User: The target is the DUF3194 domain-containing protein from a Candidatus Bathyarchaeota archaeon.

Target sequence (residues written without a prefix): MEETNKLSLSDDQIEELCILADEAARKYVTSKISKNEITDLVVSVNLEDTQELVVQIEVELSLSDMYTKEDAKKLAGEAVKSAFRAIDEYVKEVRCQPKT

Starting antibody Fv (heavy chain H: and light chain L:, each numbered sequentially): VH: DVQLQESGPSLVKPSQTLSLTCSVTGDVGLFISLSWIRKFPGNRLEYMGYVESNGHTYYNPSLKSRISITRDTSKNQYYLDLNSVTTEDTATYYCANDDGDYWGQGTLVTVSA VL: DIVLTQSPATLSVTPGNSVSLSCRASQSVSNYLHWYQQKSHESPRLLIKYASTLASGIPSRFSGSGSGTDFTLSINSVETEDFGMYFCQQDYSTLYTFGGGTKLEIK

Folding the sequences together gives this model.
């Protein structure tokens, strides 16, 4: 017996997931750091739903001189985790619903 | 709730590869970050490495030439391979999620001739 | 590597008394310092996350404090189920490390 994680996501659902992941990452960062201290924030989301759902999320974060580079790397990593949690919640909802 | 369980051999000979599986069940997301930790005799814990949600791996430098952590997200299984083991690799091996909320029961692996 | 030094190595206490356990980091870990309990023949159990946040289901007699390099786990009115090993762990760097542990034992 073979089971797969294929979800058969529509193009609209893939776009929703990208937006959701981007928003979750950005909200995490701004929840921890004032916008005045953020000098650059780039969120990259790539989704592919072929044989299985493949997700890549990268966060590039630069902070003011009041913070170390290690601080920025740690916050960026946590923002990635927040984005993956948002994707997991969306995926759980899709699995529980009939496909249209 | 999430449950983690380690499985694999309890006895491995020196110079062989130690291979363990962590099976993840329950209300689990597709993309958890999964860590491998071991506890030596004498109560010392060593963080061996982890695979993050993106699939990137991070290894303890002391193990980097010998360790491999991989996953199969379709089965919710995570794998540890440790090459060229010695008696110094005798330990209880755990898998855990990155947040530390969920740990497997641990499996004792003895490396002995 | 960020080294976490725990002291004392062993702490003997009579139930009902309060104790404090120390964890010192070799360099700043900000508040990315977590505390685990491990009893005999059990897996580690998360007690405190981010230096001072009580993990879900953990009794309020446990508390944590500190930031940077010096951290303390406090147990107010130790109970018999509290005896065992206590470990601090940092995840500030990409190489996560544990302290050497403190054994809490009955006096």

Reply: All structures and binding effects here are computed predictions that experiments would have to confirm.

User: What does H:Leu30Arg do in the first round?

Reply: The calculation strongly disfavors it. In CDR-H1, H:Leu30 rests against Asn5 and Val91, and its backbone hydrogen-bonds to Asp88. With arginine, no reliable complex emerges. A long, charged side chain probably suits the nonpolar Val91 poorly, especially near the positive Lys92.

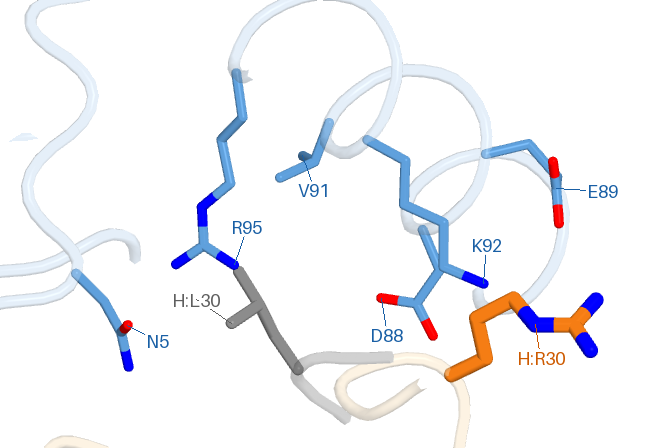
H:Leu30Arg overlaid on the baseline pose near Asp88, Val91 and Lys92, with the old side chain gray, the new one orange and target residues blue. The close-ups each come from a single predicted structure, whose polar contacts are dashed; the text counts only contacts that most of the models share.

User: And H:Asn54Lys, in CDR-H2?

Reply: It is far less likely to bind, by the model. H:Asn54 hydrogen-bonds through its backbone to Gln56, bonds to the backbone of Ile57 and touches Phe84. Lysine leaves the docking uncertain, perhaps because it cannot imitate a short amide pairing with a target strand.

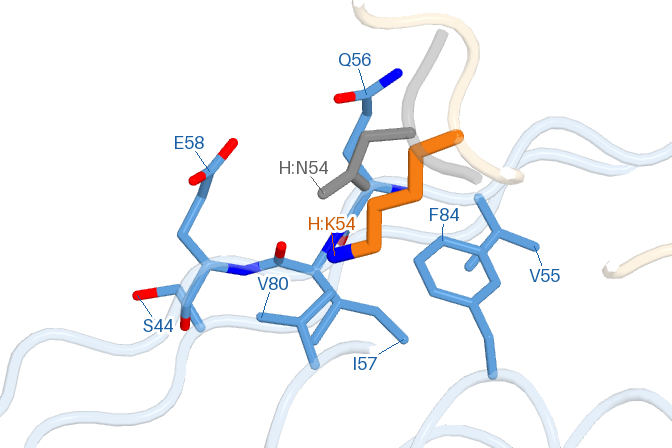
H:Asn54Lys overlaid on the baseline pose beside Gln56, Ile57 and Phe84.

User: What about H:Leu30His/L:Tyr92Asn?

Reply: The pair is predicted to be very harmful, with no dependable binding geometry. It replaces both the leucine on Val91 and a CDR-L3 tyrosine that hydrogen-bonds to Thr68 and Asp71 and leans on Glu70. Either loss could be responsible.

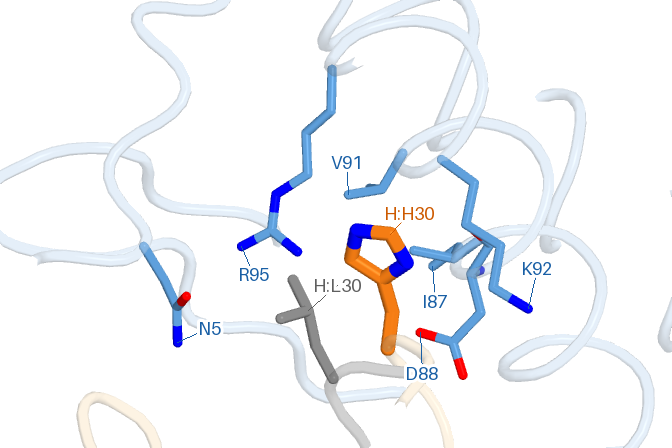
H:Leu30His overlaid on the baseline pose near Asn5, Asp88 and Val91.

User: How does H:Asn54Phe fare?

Reply: It is heavily disfavored by the calculation, and the complex is unresolved. A ring might seem a good partner for Phe84, but it is bulky and has no polar group for the Ile57 backbone, which may matter more.

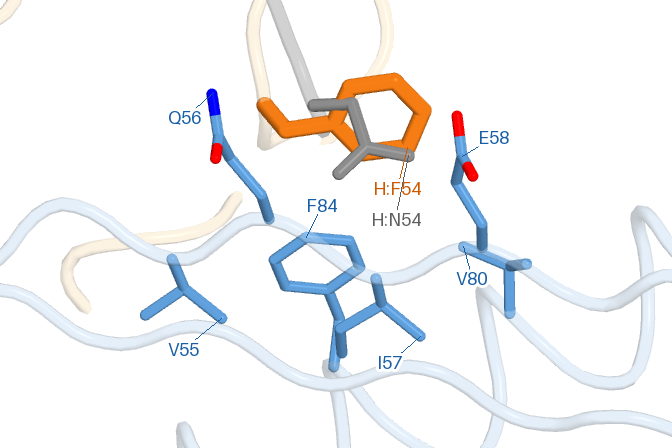
H:Asn54Phe with Gln56, Ile57 and Phe84.

User: What happens with H:Asp98Phe, in CDR-H3?

Reply: The model makes it less likely to bind. H:Asp98 forms a salt bridge with Lys81 on a target helix. Phenylalanine cannot supply that charge, a plausible reason why no convincing placement is found.

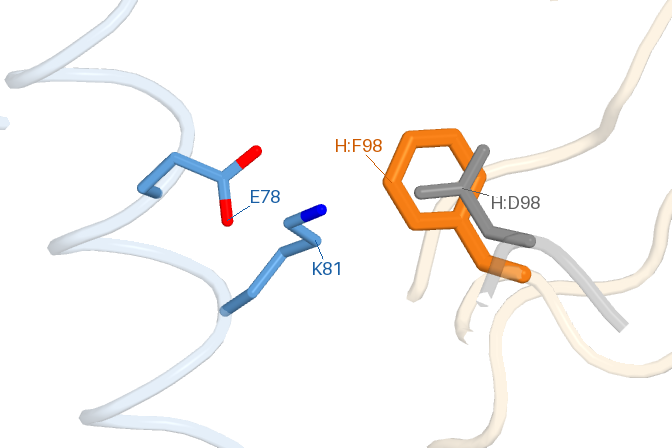
H:Asp98Phe near Glu78 and Lys81.

User: And H:Ile32Met, in CDR-H1?

Reply: This replacement is predicted to be helpful and joins the baseline. Neither side chain touches the target consistently. Elsewhere, H:Asp27 gains a backbone hydrogen bond to Lys92, and L:Tyr50 gains a hydrogen bond to Glu78. The flexible methionine may let the loops settle differently, though that is an inference.

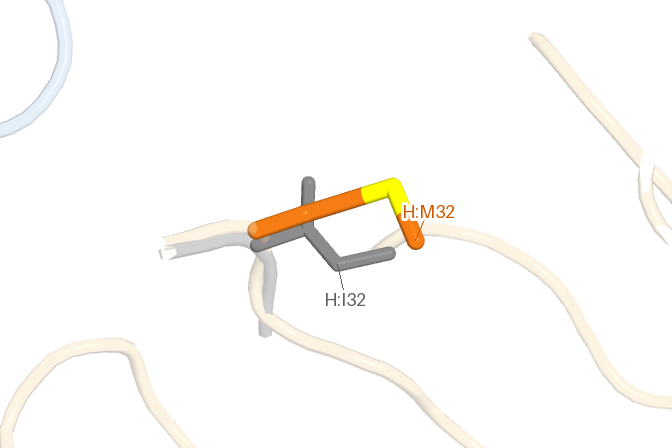
H:Ile32Met, with no target residue close enough to be drawn.

User: What does H:Asp27Leu do to that baseline?

Reply: It leaves the antibody much less likely to bind, by the model. H:Asp27, in CDR-H1, lies against Lys92 and makes that backbone bond. Leucine gives no trustworthy complex, suggesting that a negative charge beside the lysine matters.

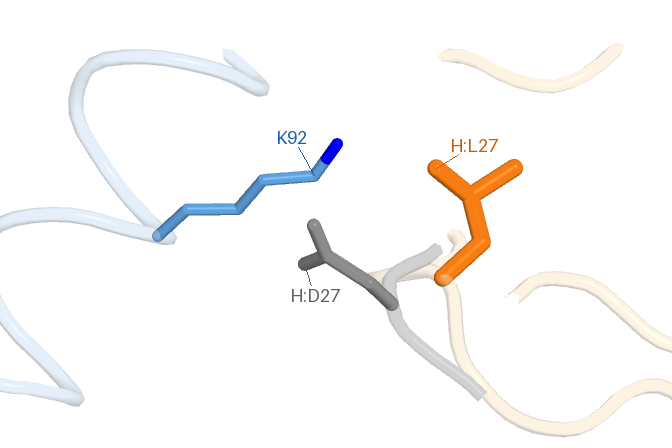
H:Asp27Leu overlaid on the baseline pose beside Lys92.

User: What about L:Tyr32Glu, in CDR-L1?

Reply: The calculation disfavors it by a wide margin. The tyrosine lies across Lys74 and Glu78, whereas glutamate keeps only the Lys74 contact. The H:Leu30 contact with Val91 and the L:Tyr50 bond to Glu78 also disappear. Losing the broad ring and bringing an acid near Glu78 could both contribute.

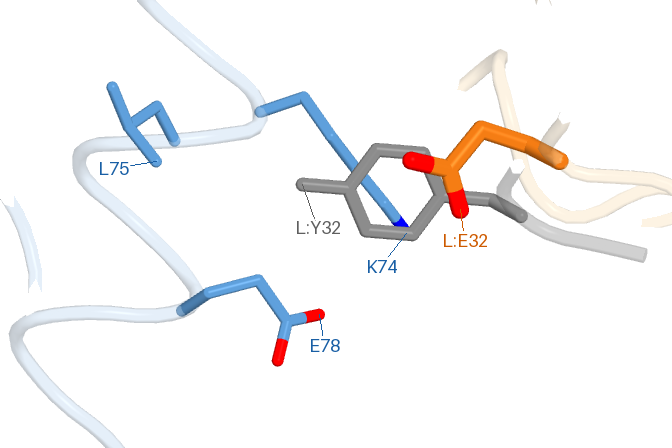
L:Tyr32Glu with Lys74, Leu75 and Glu78.

User: How does H:Asp27Glu/H:Gly55Arg turn out?

Reply: It is favored by the calculation, and both replacements carry forward. The longer H:Glu27 forms a salt bridge with Lys92, in place of the aspartate's backbone bond and packing. In CDR-H2, H:Arg55 lies against Val54, where glycine had no lasting contact, and H:Asn54 now also nestles against Gln56. This round alone cannot divide the credit.

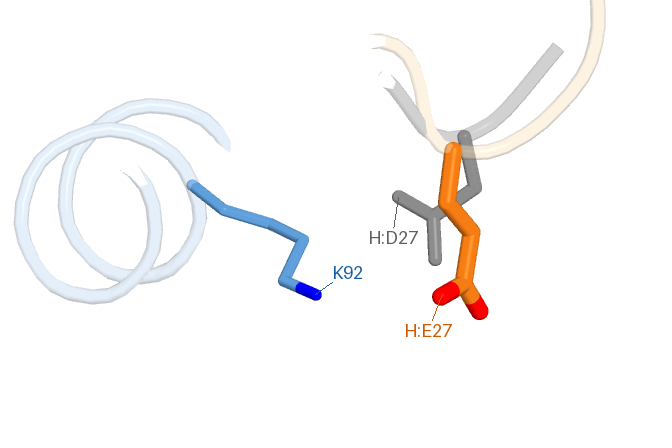
H:Asp27Glu beside Lys92.

User: And L:Asp91Glu/L:Tyr92Pro, in CDR-L3?

Reply: Together they are predicted to be severely harmful. In the baseline, L:Asp91 holds Lys74 by a salt bridge and a backbone hydrogen bond, despite the nearby negative Glu78. L:Tyr92 contacts Glu70 and Lys74 and bonds to both the side chain and backbone of Asp71. The variant has no credible docked arrangement. Glutamate may overreach, or proline may distort the loop while removing the tyrosine's bonds.

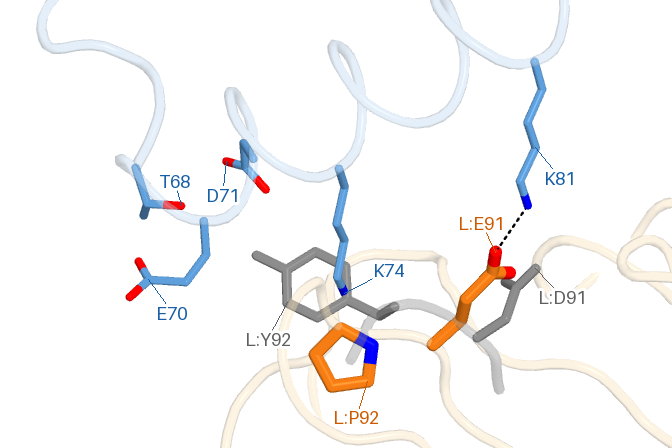
L:Asp91Glu/L:Tyr92Pro with Glu70, Asp71 and Lys74.

User: What does H:Asn54Pro do?

Reply: It is less likely to bind, by the model. Proline only grazes Val55, giving up the contacts with Gln56, Ile57 and Phe84. H:Arg55 also leaves Val54, and L:Asp91 loses its salt bridge to Lys74. Like lysine and phenylalanine, proline lacks the side-chain amide that seems to fit this strand, and it has no backbone NH either.

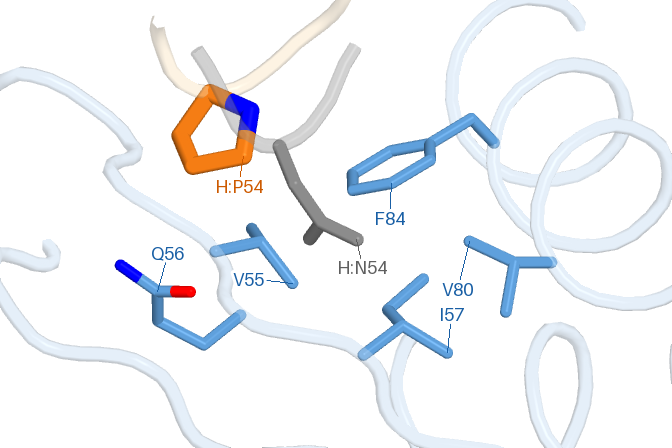
H:Asn54Pro with Val55, Gln56, Ile57 and Phe84.

User: What about L:Tyr92His?

Reply: The calculation disfavors it. Histidine keeps the Glu70 contact and a hydrogen bond to Asp71, but loses the Lys74 contact and the bond to Asp71's backbone. The smaller ring apparently covers too little of this helix.

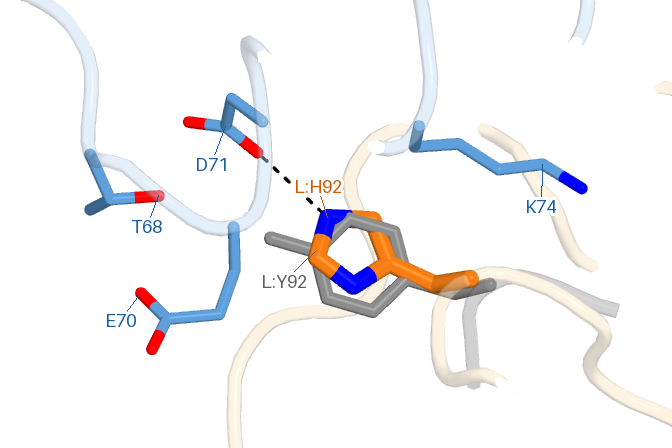
L:Tyr92His with Glu70, Asp71 and Lys74.

User: And H:Gly29Ile/L:Tyr92His?

Reply: That combination is predicted to be very harmful. H:Gly29, in CDR-H1, just brushes Asp88, and the double variant cannot be placed with confidence. Since the histidine alone costs less and still docks, isoleucine probably adds to the damage, perhaps by crowding the loop.

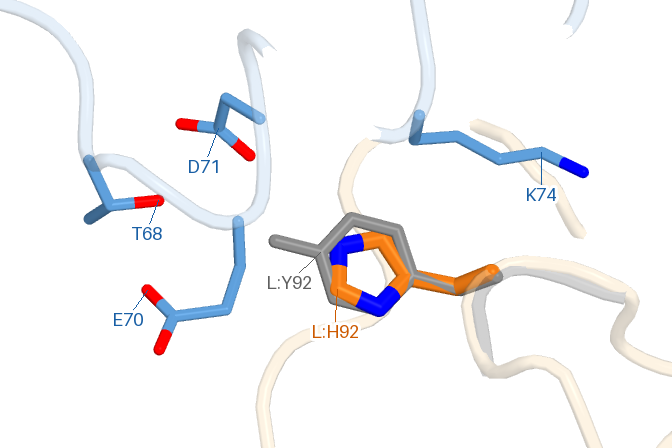
L:Tyr92His overlaid on the baseline pose near Glu70, Asp71 and Lys74.

User: How does H:Phe31Leu/H:Asp98Asn fare?

Reply: By the model, binding becomes far less likely, and no clear complex forms. H:Phe31, in CDR-H1, fits among Leu53, Val55, Phe84, Ile87 and Asp88, with a backbone bond to Asp88. Leucine would fill less of this mostly hydrophobic patch between strand and helix, while asparagine gives up the charge that pairs with Lys81. Their effects cannot be separated.

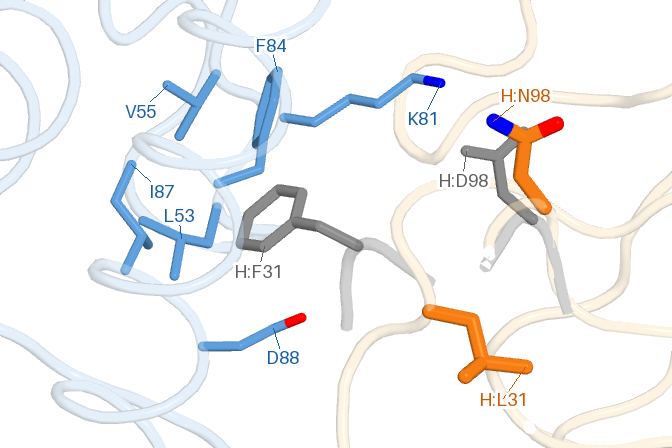
H:Phe31Leu/H:Asp98Asn overlaid on the baseline pose with Leu53, Val55, Lys81, Phe84 and Ile87.

User: What does H:Arg55Gly do?

Reply: The reversal is strongly disfavored by the calculation. The Val54 contact goes, along with H:Asn54's packing against Gln56 and L:Tyr50's bond to Glu78. Because H:Glu27 remains, this isolates the arginine as important to the baseline. Its long side chain may steady CDR-H2 along the strand.

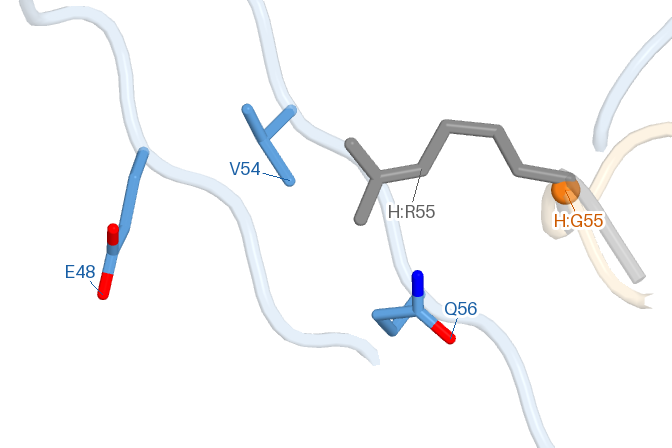
H:Arg55Gly with Glu48, Val54 and Gln56.

User: And H:Glu27Phe/H:Asn54Tyr?

Reply: The prediction is that they do substantial harm, with the docking left in doubt. The rings displace the acid that pairs with Lys92 and the amide that bonds to Ile57. This agrees with earlier rounds at both positions, without showing which loss weighs more.

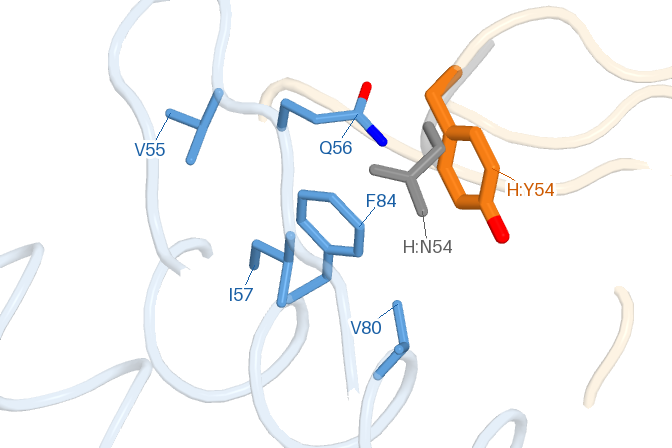
H:Asn54Tyr with Gln56, Ile57 and Phe84.

User: What about L:Tyr96Asp, in CDR-L3?

Reply: It is much less likely to bind, by the model. The tyrosine only skims Lys81, and aspartate makes no stable target contact despite its complementary charge. H:Asn54 also loses its backbone bond to Gln56. These contacts hardly explain so large a drop; the ring may support the antibody's own structure.

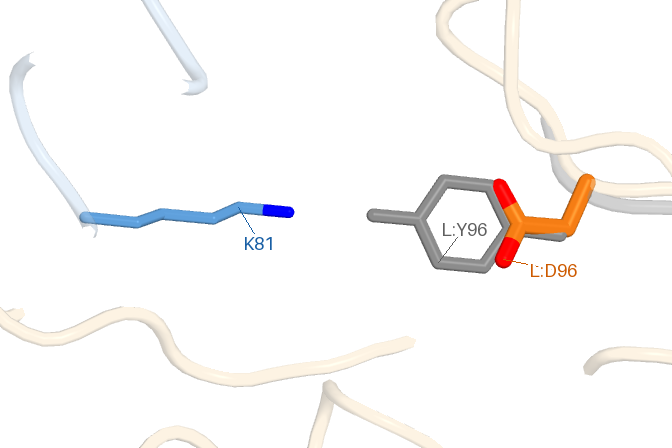
L:Tyr96Asp near Lys81.

User: Which design is best overall, and what does this target want?

Reply: The best carries H:Asp27Glu/H:Ile32Met/H:Gly55Arg. It is far more likely to bind than the start, by the model, although its interface is predicted with only moderate confidence.

Final sequence: VH: DVQLQESGPSLVKPSQTLSLTCSVTGEVGLFMSLSWIRKFPGNRLEYMGYVESNRHTYYNPSLKSRISITRDTSKNQYYLDLNSVTTEDTATYYCANDDGDYWGQGTLVTVSA VL: DIVLTQSPATLSVTPGNSVSLSCRASQSVSNYLHWYQQKSHESPRLLIKYASTLASGIPSRFSGSGSGTDFTLSINSVETEDFGMYFCQQDYSTLYTFGGGTKLEIK

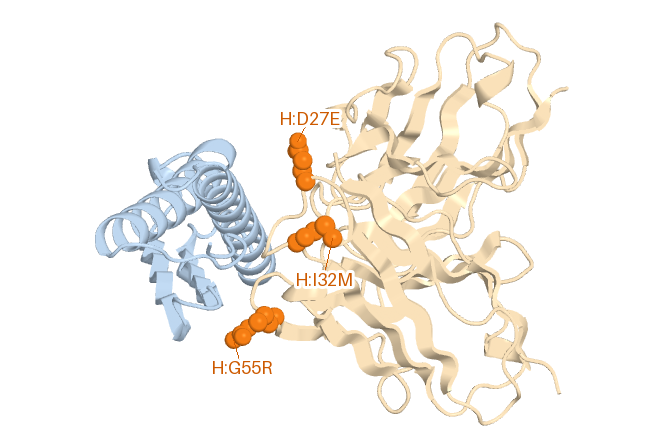
The whole final complex, with the target pale blue, the antibody pale orange and the side chains that differ from the start as orange spheres.

The predictions favor a hydrophobic center, with H:Phe31 among Leu53, Val55, Phe84 and Ile87 and H:Leu30 on Val91. Along the target strand they favor the small amide of H:Asn54 at Gln56 and Ile57, and the long H:Arg55 over Val54.

Acids meet the basic helix residues: H:Glu27 with Lys92, H:Asp98 with Lys81, H:Asp99 with Arg85 and L:Asp91 with Lys74. Tyrosines suit the mixed charges from Glu70 to Glu78, with L:Tyr32 and L:Tyr92 providing broad contact and L:Tyr50 a hydrogen bond. The support for H:Phe31, L:Asp91, H:Asp99 and L:Tyr50 rests mainly on contacts, since none is replaced alone. H:Met32 and L:Tyr96 are favored despite little direct contact.

The calculations argue against nonpolar replacements for the acids at H:27 and H:98, arginine at H:30, long, bulky or rigid residues at H:54, glycine at H:55 and probably bulk at H:29. They also disfavor shrinking L:Tyr92, or trading L:Tyr32 or L:Tyr96 for an acid just because a target lysine is nearby.